# Nanobody replacements against ribosomal protein bL21

The target is large ribosomal subunit protein bL21.

Target sequence: MYALVEIKGKQYKAEKGALLTVDRLDTPEGQELEFDSVLLTSDGEKVSVGTPYVDGVKVKVSVEGEEKGDKVTIFKFKKRKAYRKRQGHRQKYSSIRVTDIIGA

Starting nanobody (VHH), numbered sequentially along the chain: QVQLVETGGGLVQPGGSLRLSCTASGFTSSRSFDNWVRQAPGKGLEWLSLISDDGTLISYADSVKGRFTISRDNAKNTLYLQMNSLQPDDTAVYFCARYDLDYHSPGGEVEIHWGQGTQVTVSS

The predicted pose of the binder on its target:
């Protein structure tokens, strides 16, 4: 059993016990969330496809922590001069554990 | 590089039929759901049909049930959409899309691949 869930514009394969790394959620560690943005469910015998979301299905997750991604080097140039200075950017992520898929 | 290419679009009279093809190349995944999706002029995307990689799971949108038939030929790496009883409101660009279920992102993200689309026009 799994669901394809949309979180902050990206899609994830949700199975009970799976650990997902998603764009940062402002939810503290230890708290639970439910997502109803389920695009598809499959149990190996039946598939349900949403238009856009499958009614009556929710993915429950527990927030396990926050992660920072690798630093990305950004080069900036001005028309008259090249800058040698690099500026770092770091994506922030939440680690969430799928605890249940309800209604599937 | 992975690629999906649609063919078989064209102009057809109301009540007519067309068969679309989508040829896949460069994929190494054994698990996928393949889809047909369309976009009418000035409208959003409309999902039409889905078939699993082994052909055992098939689903249709209510708007096309009984008129459209999805199928696949794994020897040719080709997905088909047989469209019968076409009407003017079936006019759209038709895309195939593959949900790659064997893609292993560290964060569990699913990879979705799209073709470039093929135009279908139903007009008298």
């Amino acid at each position: 059993m799994y669901a394809l869930v949309e979180i902050k514009g990206k899609q994830y394969k949700a199975e009970k016990g799976a650990l997902l790394t998603v764009d940062r959620l402002d939810t503290p560690e230890g708290q639970e969330l439910e997502f109803d943005s389920v695009l598809l469910t499959s149990d190996g015998e039946k598939v349900s496809v949403g238009t856009p979301y499958v009614d009556g299905v929710k993915v429950k997750v527990s927030v396990e922590g926050e992660e920072k991604g690798d630093k990305v080097t950004i080069f900036k140039f001005k028309k008259r001069k090249a800058y040698r200075k690099r500026q770092g950017h770091r994506q922030k992520y939440s680690s969430i554990r799928v605890t249940d898929i309800i209604g599937a | 590089q992975v690629q999906l290419v649609e063919t078989g679009g064209g102009l057809v009279q109301p009540g007519g039929s067309l068969r679309l093809s989508c040829t896949a190349s460069g994929f190494t995944s054994s698990r996928s759901f393949d889809n047909w999706v369309r976009q009418a002029p000035g409208k959003g995307l409309e999902w039409l049909s889905l078939i699993s990689d082994d052909g055992t799971l098939i689903s249709y949108a209510d708007s096309v049930k009984g008129r459209f038939t999805i199928s696949r030929d794994n020897a040719k790496n080709t997905l088909y959409l047989q469209m019968n009883s076409l009407q003017p409101d079936d006019t759209a660009v038709y895309f195939c899309a593959r949900y790659d279920l064997d893609y292993h992102s560290p964060g569990g993200e699913v990879e979705i691949h799209w073709g470039q689309g093929t135009q279908v026009t139903v007009s008298s």

All structures and binding outcomes here come from computation, not from measurement.

## F33L + Y99D + G107N

In the starting nanobody, our first baseline, Phe33 (CDR1) touches target Leu40, Tyr99 (CDR3) touches target Leu4 and Leu40, and Gly107 (CDR3) shares a backbone hydrogen bond with target Thr21.

The mutant is predicted to bind worse and is dropped. It cannot be placed reliably on the target, so its contacts are unknown, but a charged aspartate beside two leucines is a plausible cost.

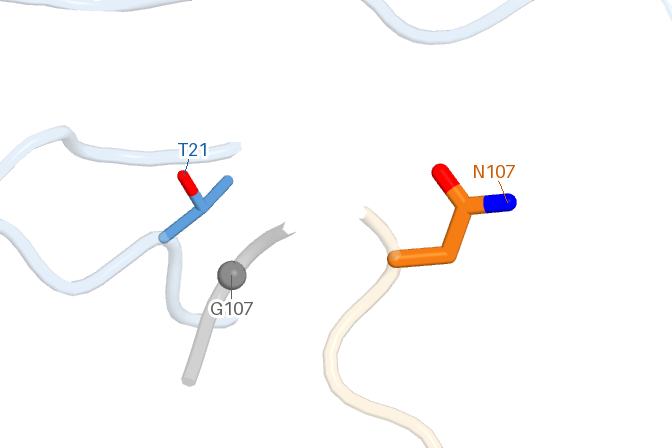
G107N near target Thr21, overlaid on the baseline pose, with the old side chain gray, the new one orange and target residues blue. Here and below, any dashes link polar atoms that lie close in one sampled model; the description keeps to bonds found in a majority of the models.

## L50V + V110Q

Leu50 (CDR2) rests against target Val47. Val110 (CDR3) sits among target Leu4, Gln11, Tyr12 and Lys13, with a backbone hydrogen bond to that glutamine.

Predicted affinity is lower, and the baseline stays. No dependable pose emerges. Glutamine may be too long and polar for the site, and the shorter Val50 may also lose packing.

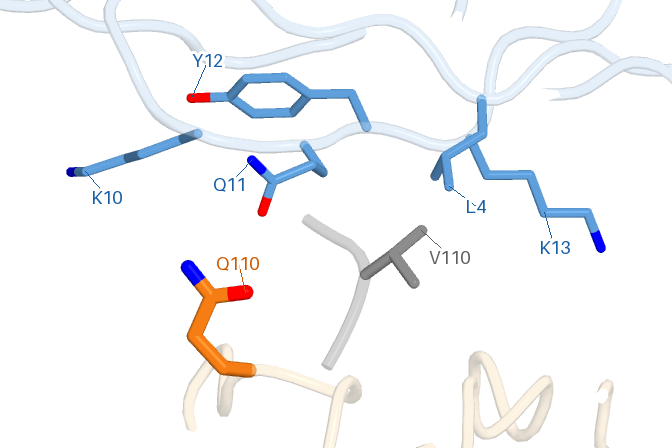
V110Q overlaid on the baseline pose, among target Leu4, Gln11, Tyr12 and Lys13.

## F33W + L50K

The binder's Phe33 and Leu50 make hydrophobic contacts with target Leu40 and Val47, respectively.

This pair is predicted to diminish binding and is not kept. The binding geometry is uncertain, though extra bulk at 33 or a charge at 50 could each disturb this nonpolar patch.

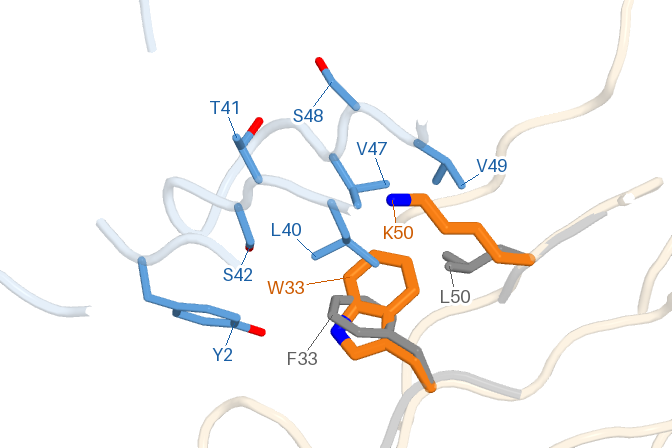
F33W and L50K overlaid on the baseline pose, near target Leu40, Val47 and Val49.

## P106H + V110T

In CDR3, Pro106 only grazes target Thr21, while Val110 nestles between target Leu4 and residues 11 to 13.

Predicted affinity decreases, so the baseline holds. There is no trustworthy pose to inspect. Threonine is nearly valine's shape, which suggests its hydroxyl is unwelcome, although His106 could also be responsible.

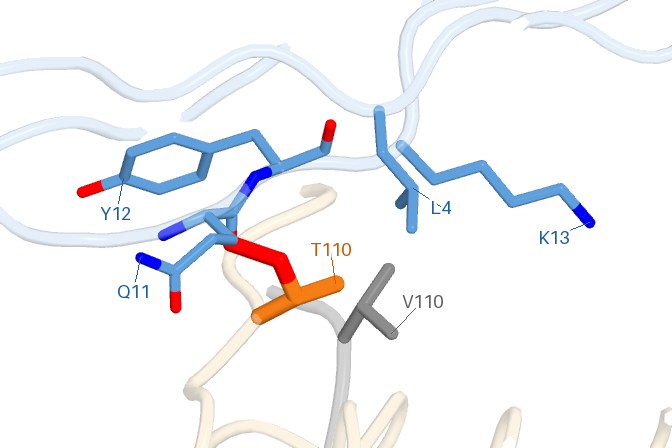
V110T with target Leu4, Gln11, Tyr12 and Lys13.

## L57I + G107T

Leu57 (CDR2) lies against the target loop at Gly44 and Glu45. The binder's Gly107 holds target Thr21 through the backbone alone.

The mutant is predicted to bind better and becomes the baseline. Ile57 now contacts target Val47, and Thr107 keeps the hydrogen bond while adding packing against target Thr21. Binder Leu101 also gains contact with target Leu4. Fuller packing probably explains the gain, but neither replacement is tested alone.

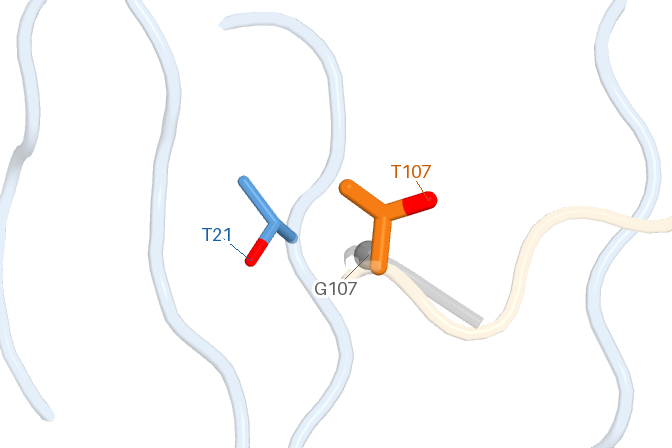
G107T beside target Thr21.

## S59G + E109D + I112R

Ser59 (CDR2) brushes target Val47. In CDR3, Glu109 lies against target Lys10 and Tyr12, and Ile112 against target Gln11.

Predicted affinity is far lower, and the mutant is discarded. Its placement is unreliable, which leaves the cause open. Aspartate may be too short to keep the packing, glycine may loosen CDR2, and arginine adds both bulk and charge.

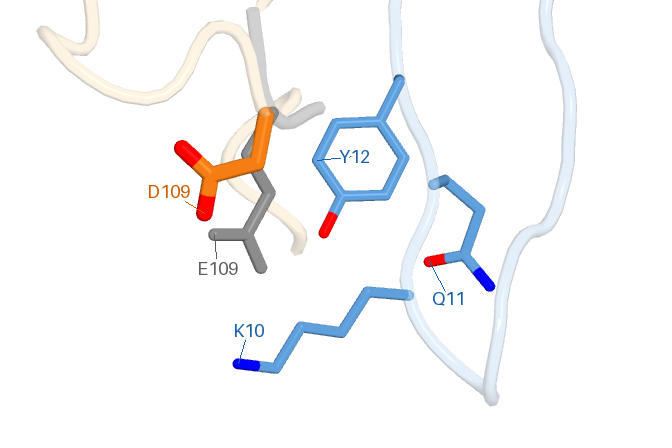
E109D with target Lys10, Gln11 and Tyr12.

## S105D + E109Q

Ser105 (CDR3) has no stable target contact, whereas binder Glu109 leans on target Lys10 and Tyr12.

These replacements are predicted to diminish binding, leaving the baseline unchanged. Gln109 keeps both partners and Asp105 still has none, so the contacts do not explain the loss.

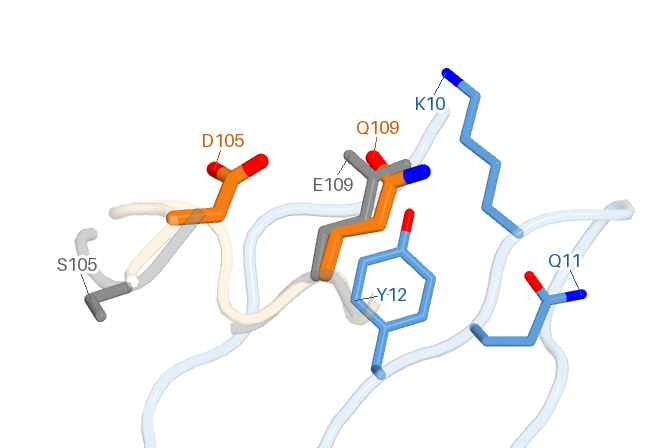
S105D and E109Q, with target Lys10, Gln11 and Tyr12.

## L101I + E109M

In the baseline's CDR3, Leu101 touches target Leu4, and Glu109 touches target Lys10 and Tyr12.

Predicted affinity increases, and both replacements carry forward. Ile101 reaches target Tyr2 as well as Leu4, Met109 retains both partners, and binder Asp102 gains a salt bridge to target Lys13. Isoleucine's branching may seat the loop better, while methionine may suit the aromatic ring and the nonpolar stem of the lysine beside it.

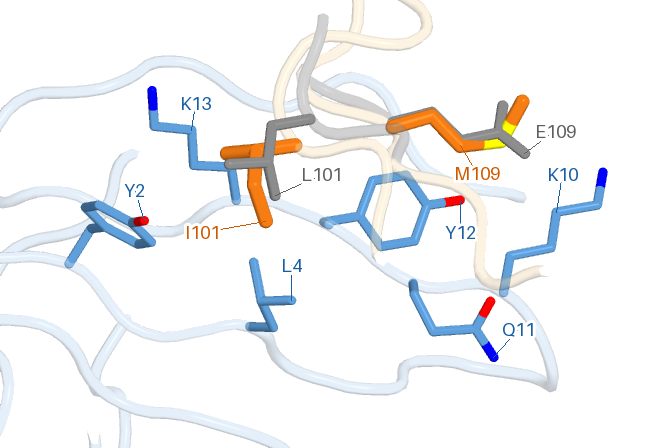
L101I and E109M with target Tyr2, Leu4, Lys10, Tyr12 and Lys13.

## Y99R + I101V

Binder Tyr99 covers target Leu4 and Leu40, and binder Ile101 covers target Tyr2 and Leu4.

The mutant is predicted to bind far worse and is set aside. No clear binding mode is found. As with aspartate earlier, a charge at 99 probably suits the leucines poorly, and valine offers less reach at 101.

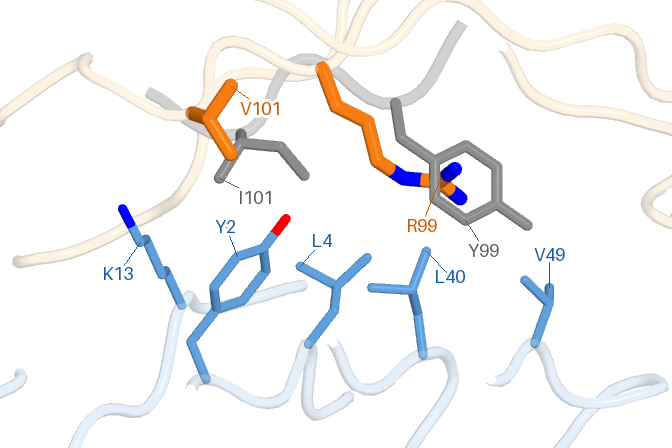
Y99R and I101V near target Tyr2, Leu4 and Leu40.

## Y99I + T107Y

The ring of binder Tyr99 spans target Leu4 and Leu40. Binder Thr107 meets target Thr21 through packing and a backbone hydrogen bond.

Predicted affinity decreases sharply, so neither is kept. Tyr107 preserves those interactions and adds target Val72, but Ile99 reaches only target Leu4. Binder Ile101 loses that same leucine, and the Asp102 salt bridge disappears. The added contact seemingly cannot offset weaker packing around the leucines.

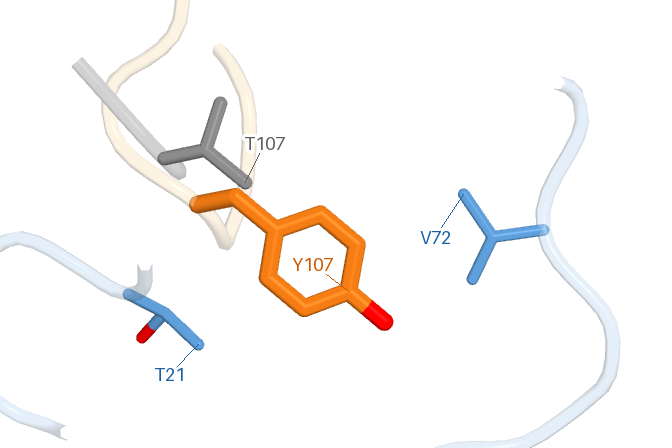
T107Y with target Thr21 and Val72.

## I101L + G108D

Binder Ile101 contacts target Tyr2 and Leu4, and Gly108 (CDR3) forms a backbone hydrogen bond with target Lys13.

This mutant is predicted to bind much worse, and the baseline stands. Its pose is unresolved. Where the backbones come this close, there may be no room for a side chain at 108.

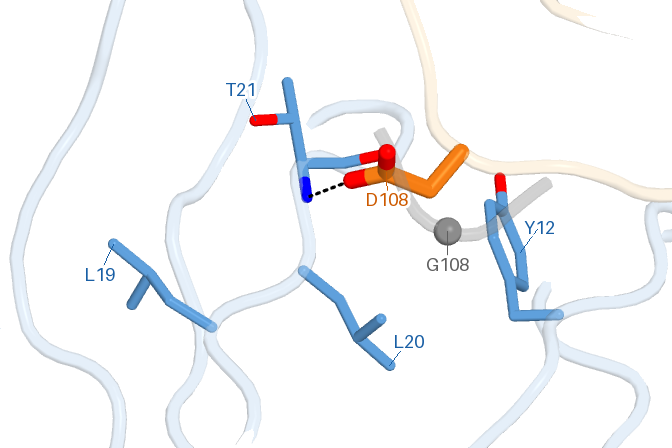
G108D among target Tyr12, Leu19, Leu20 and Thr21.

## G108F + M109S

Binder Gly108 pairs with the backbone of target Lys13, and its neighbor Met109 lies along target Lys10 and Tyr12.

The pair is predicted to diminish binding greatly and is rejected. New contacts cannot be assigned with confidence. A ring at 108 could crowd the paired backbones, and serine probably gives up much of methionine's packing.

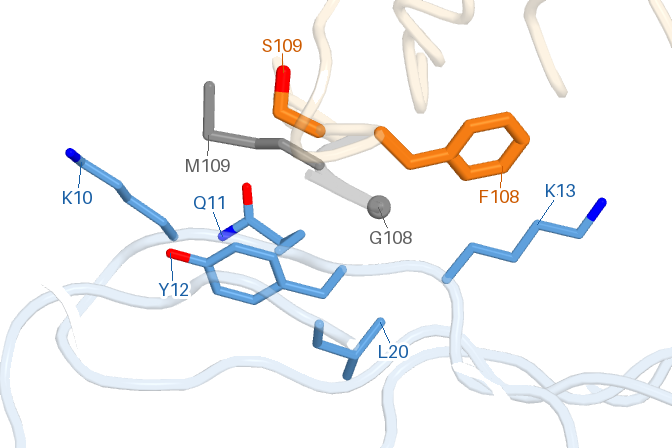
G108F and M109S with target Lys10, Tyr12, Lys13 and Leu20.

## T107S + M109E

Binder Thr107 sits against target Thr21, and binder Met109 against target Lys10 and Tyr12.

Predicted affinity is lower, so the baseline is retained. Ser107 and Glu109 keep the same partners, including the backbone bond at 107, but binder Asp102 loses its salt bridge to target Lys13. Thinner packing or a small loop shift may account for the difference.

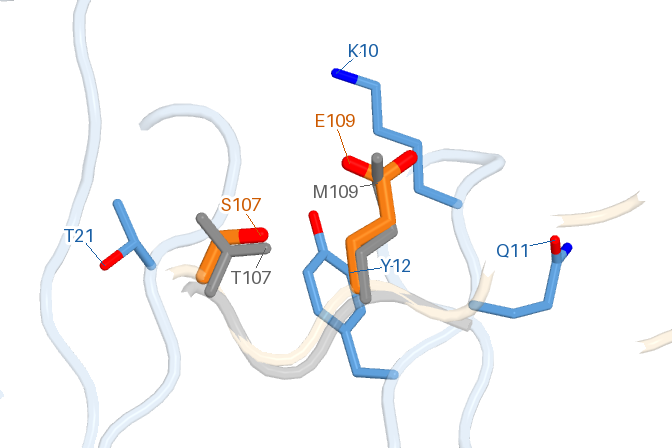
T107S and M109E with target Lys10, Tyr12 and Thr21.

## Y103D + I112L

Tyr103 (CDR3) makes no lasting contact with the target, and binder Ile112 rests on target Gln11.

The mutant is predicted to bind worse and goes no further. Asp103 forms a salt bridge to target Lys13, but binder Asp102 loses its own, and Leu112 only skims target Gln11. One bridge appears to be traded for another while some packing is lost.

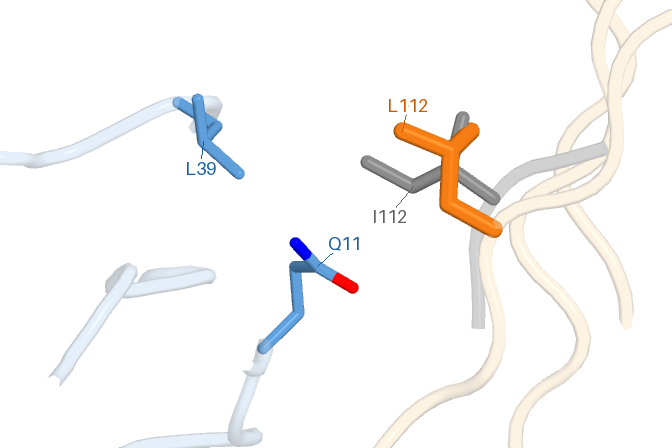
I112L near target Gln11 and Leu39.

## F33H + I101L + P106A

In this baseline, Phe33 contacts target Val47, Ile101 contacts target Tyr2 and Leu4, and Pro106 lightly brushes target Leu19 and Thr21.

Predicted affinity decreases, and all three are dropped. His33 hydrogen-bonds to target Tyr2, Leu101 keeps only target Leu4, and Ala106 grazes target Thr21. The binder's Asp102 salt bridge is lost. The new hydrogen bond probably does not repay these losses.

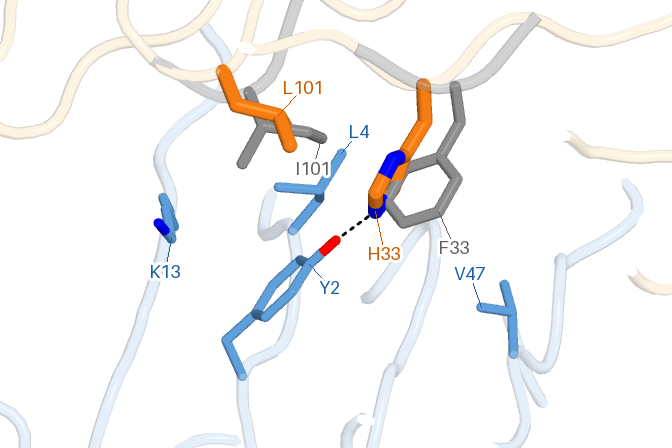
F33H and I101L with target Tyr2, Leu4, Lys13 and Val47.

## L50V + V110W

Binder Leu50 meets target Val47, while binder Val110 fills the space beside target Leu4 and residues 11 to 13.

Predicted affinity is much lower, and the baseline remains. The mutant has no well-defined pose. Tryptophan is likely too large for the site, although L50V, present in both this and the V110Q mutant, may contribute.

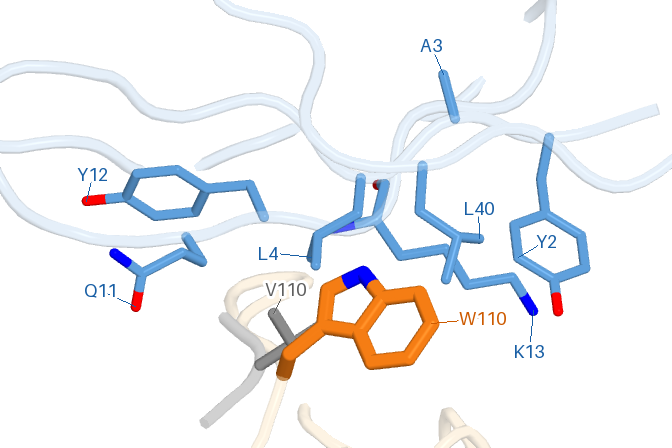
V110W among target Tyr2, Leu4, Gln11, Tyr12, Lys13 and Leu40.

## F33L + D53E

Binder Phe33 lies against target Val47, and Asp53 (CDR2) has no persistent target contact.

Together they are predicted to boost binding, giving a new baseline. Leu33 contacts target Leu40, while Glu53 still lacks a steady partner. Leucine may fit this nonpolar patch better, though an indirect effect of Glu53 is possible. F33L also appeared in the first mutant, whose loss may therefore reflect its other replacements.

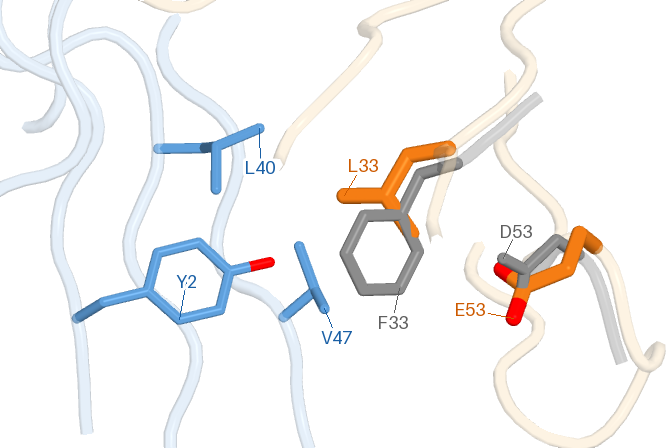
F33L and D53E, with target Tyr2, Leu40 and Val47.

## Y99W + M109Q + I112L

In the baseline, Tyr99 touches target Leu4 and Leu40, Met109 touches target Tyr12, and Ile112 touches target Gln11.

Predicted affinity is higher, and all three are kept. Trp99 contacts target Leu4, Gln11 and Leu39, and Gln109 contacts target Lys10 and Tyr12. Leu112 has no stable contact, and the binder's Asp102 salt bridge is gone. The broader indole ring plausibly outweighs those losses, but its effect is not isolated.

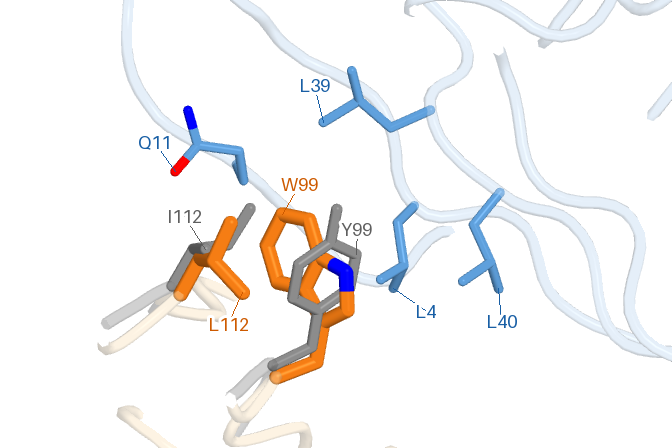
Y99W and I112L with target Leu4, Gln11, Leu39 and Leu40.

## The final design and what the predictions favor

The best design carries F33L + D53E + L57I + Y99W + L101I + G107T + E109Q + I112L. It is predicted to bind far better than the start, with a confidently modelled interface.

Final sequence: QVQLVETGGGLVQPGGSLRLSCTASGFTSSRSLDNWVRQAPGKGLEWLSLISEDGTIISYADSVKGRFTISRDNAKNTLYLQMNSLQPDDTAVYFCARWDIDYHSPTGQVELHWGQGTQVTVSS

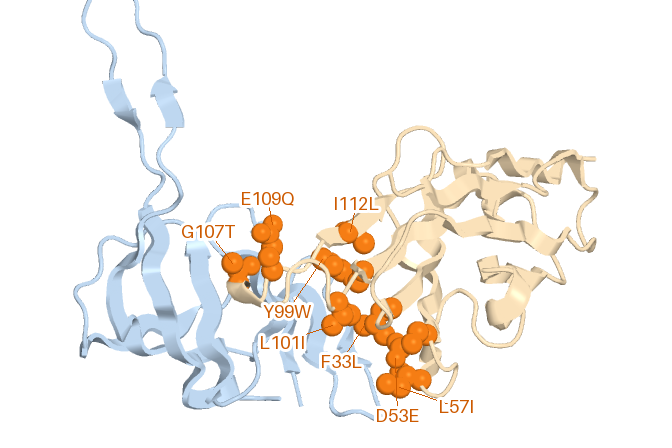
The final complex, with the target pale blue, the binder pale orange and side chains that differ from the start as orange spheres.

The predictions favor a CDR3 whose backbone pairs with the target: binder positions 107, 108 and 110 bond to target Thr21, Lys13 and Gln11, respectively. Threonine at 107 adds packing, while Gly108 and Val110 look best left alone. Position 109 seems to suit a long, uncharged side chain, such as methionine or glutamine, along target Lys10 and Tyr12, though glutamine appears in a loss as well as a gain.

They also favor hydrophobic cover on the target's strands. That means a large aromatic at 99 and isoleucine at 101 over target Leu4, Leu33 on target Leu40, Leu50 and Ile57 on target Val47, and framework Trp47 on target Val49. A salt bridge to target Lys13 appears dispensable.

Because the replacements come in groups, the cautions are inferences. The predictions argue against charges at 50 or 99, side chains at 108, short residues at 109, and polar or bulky residues at 110.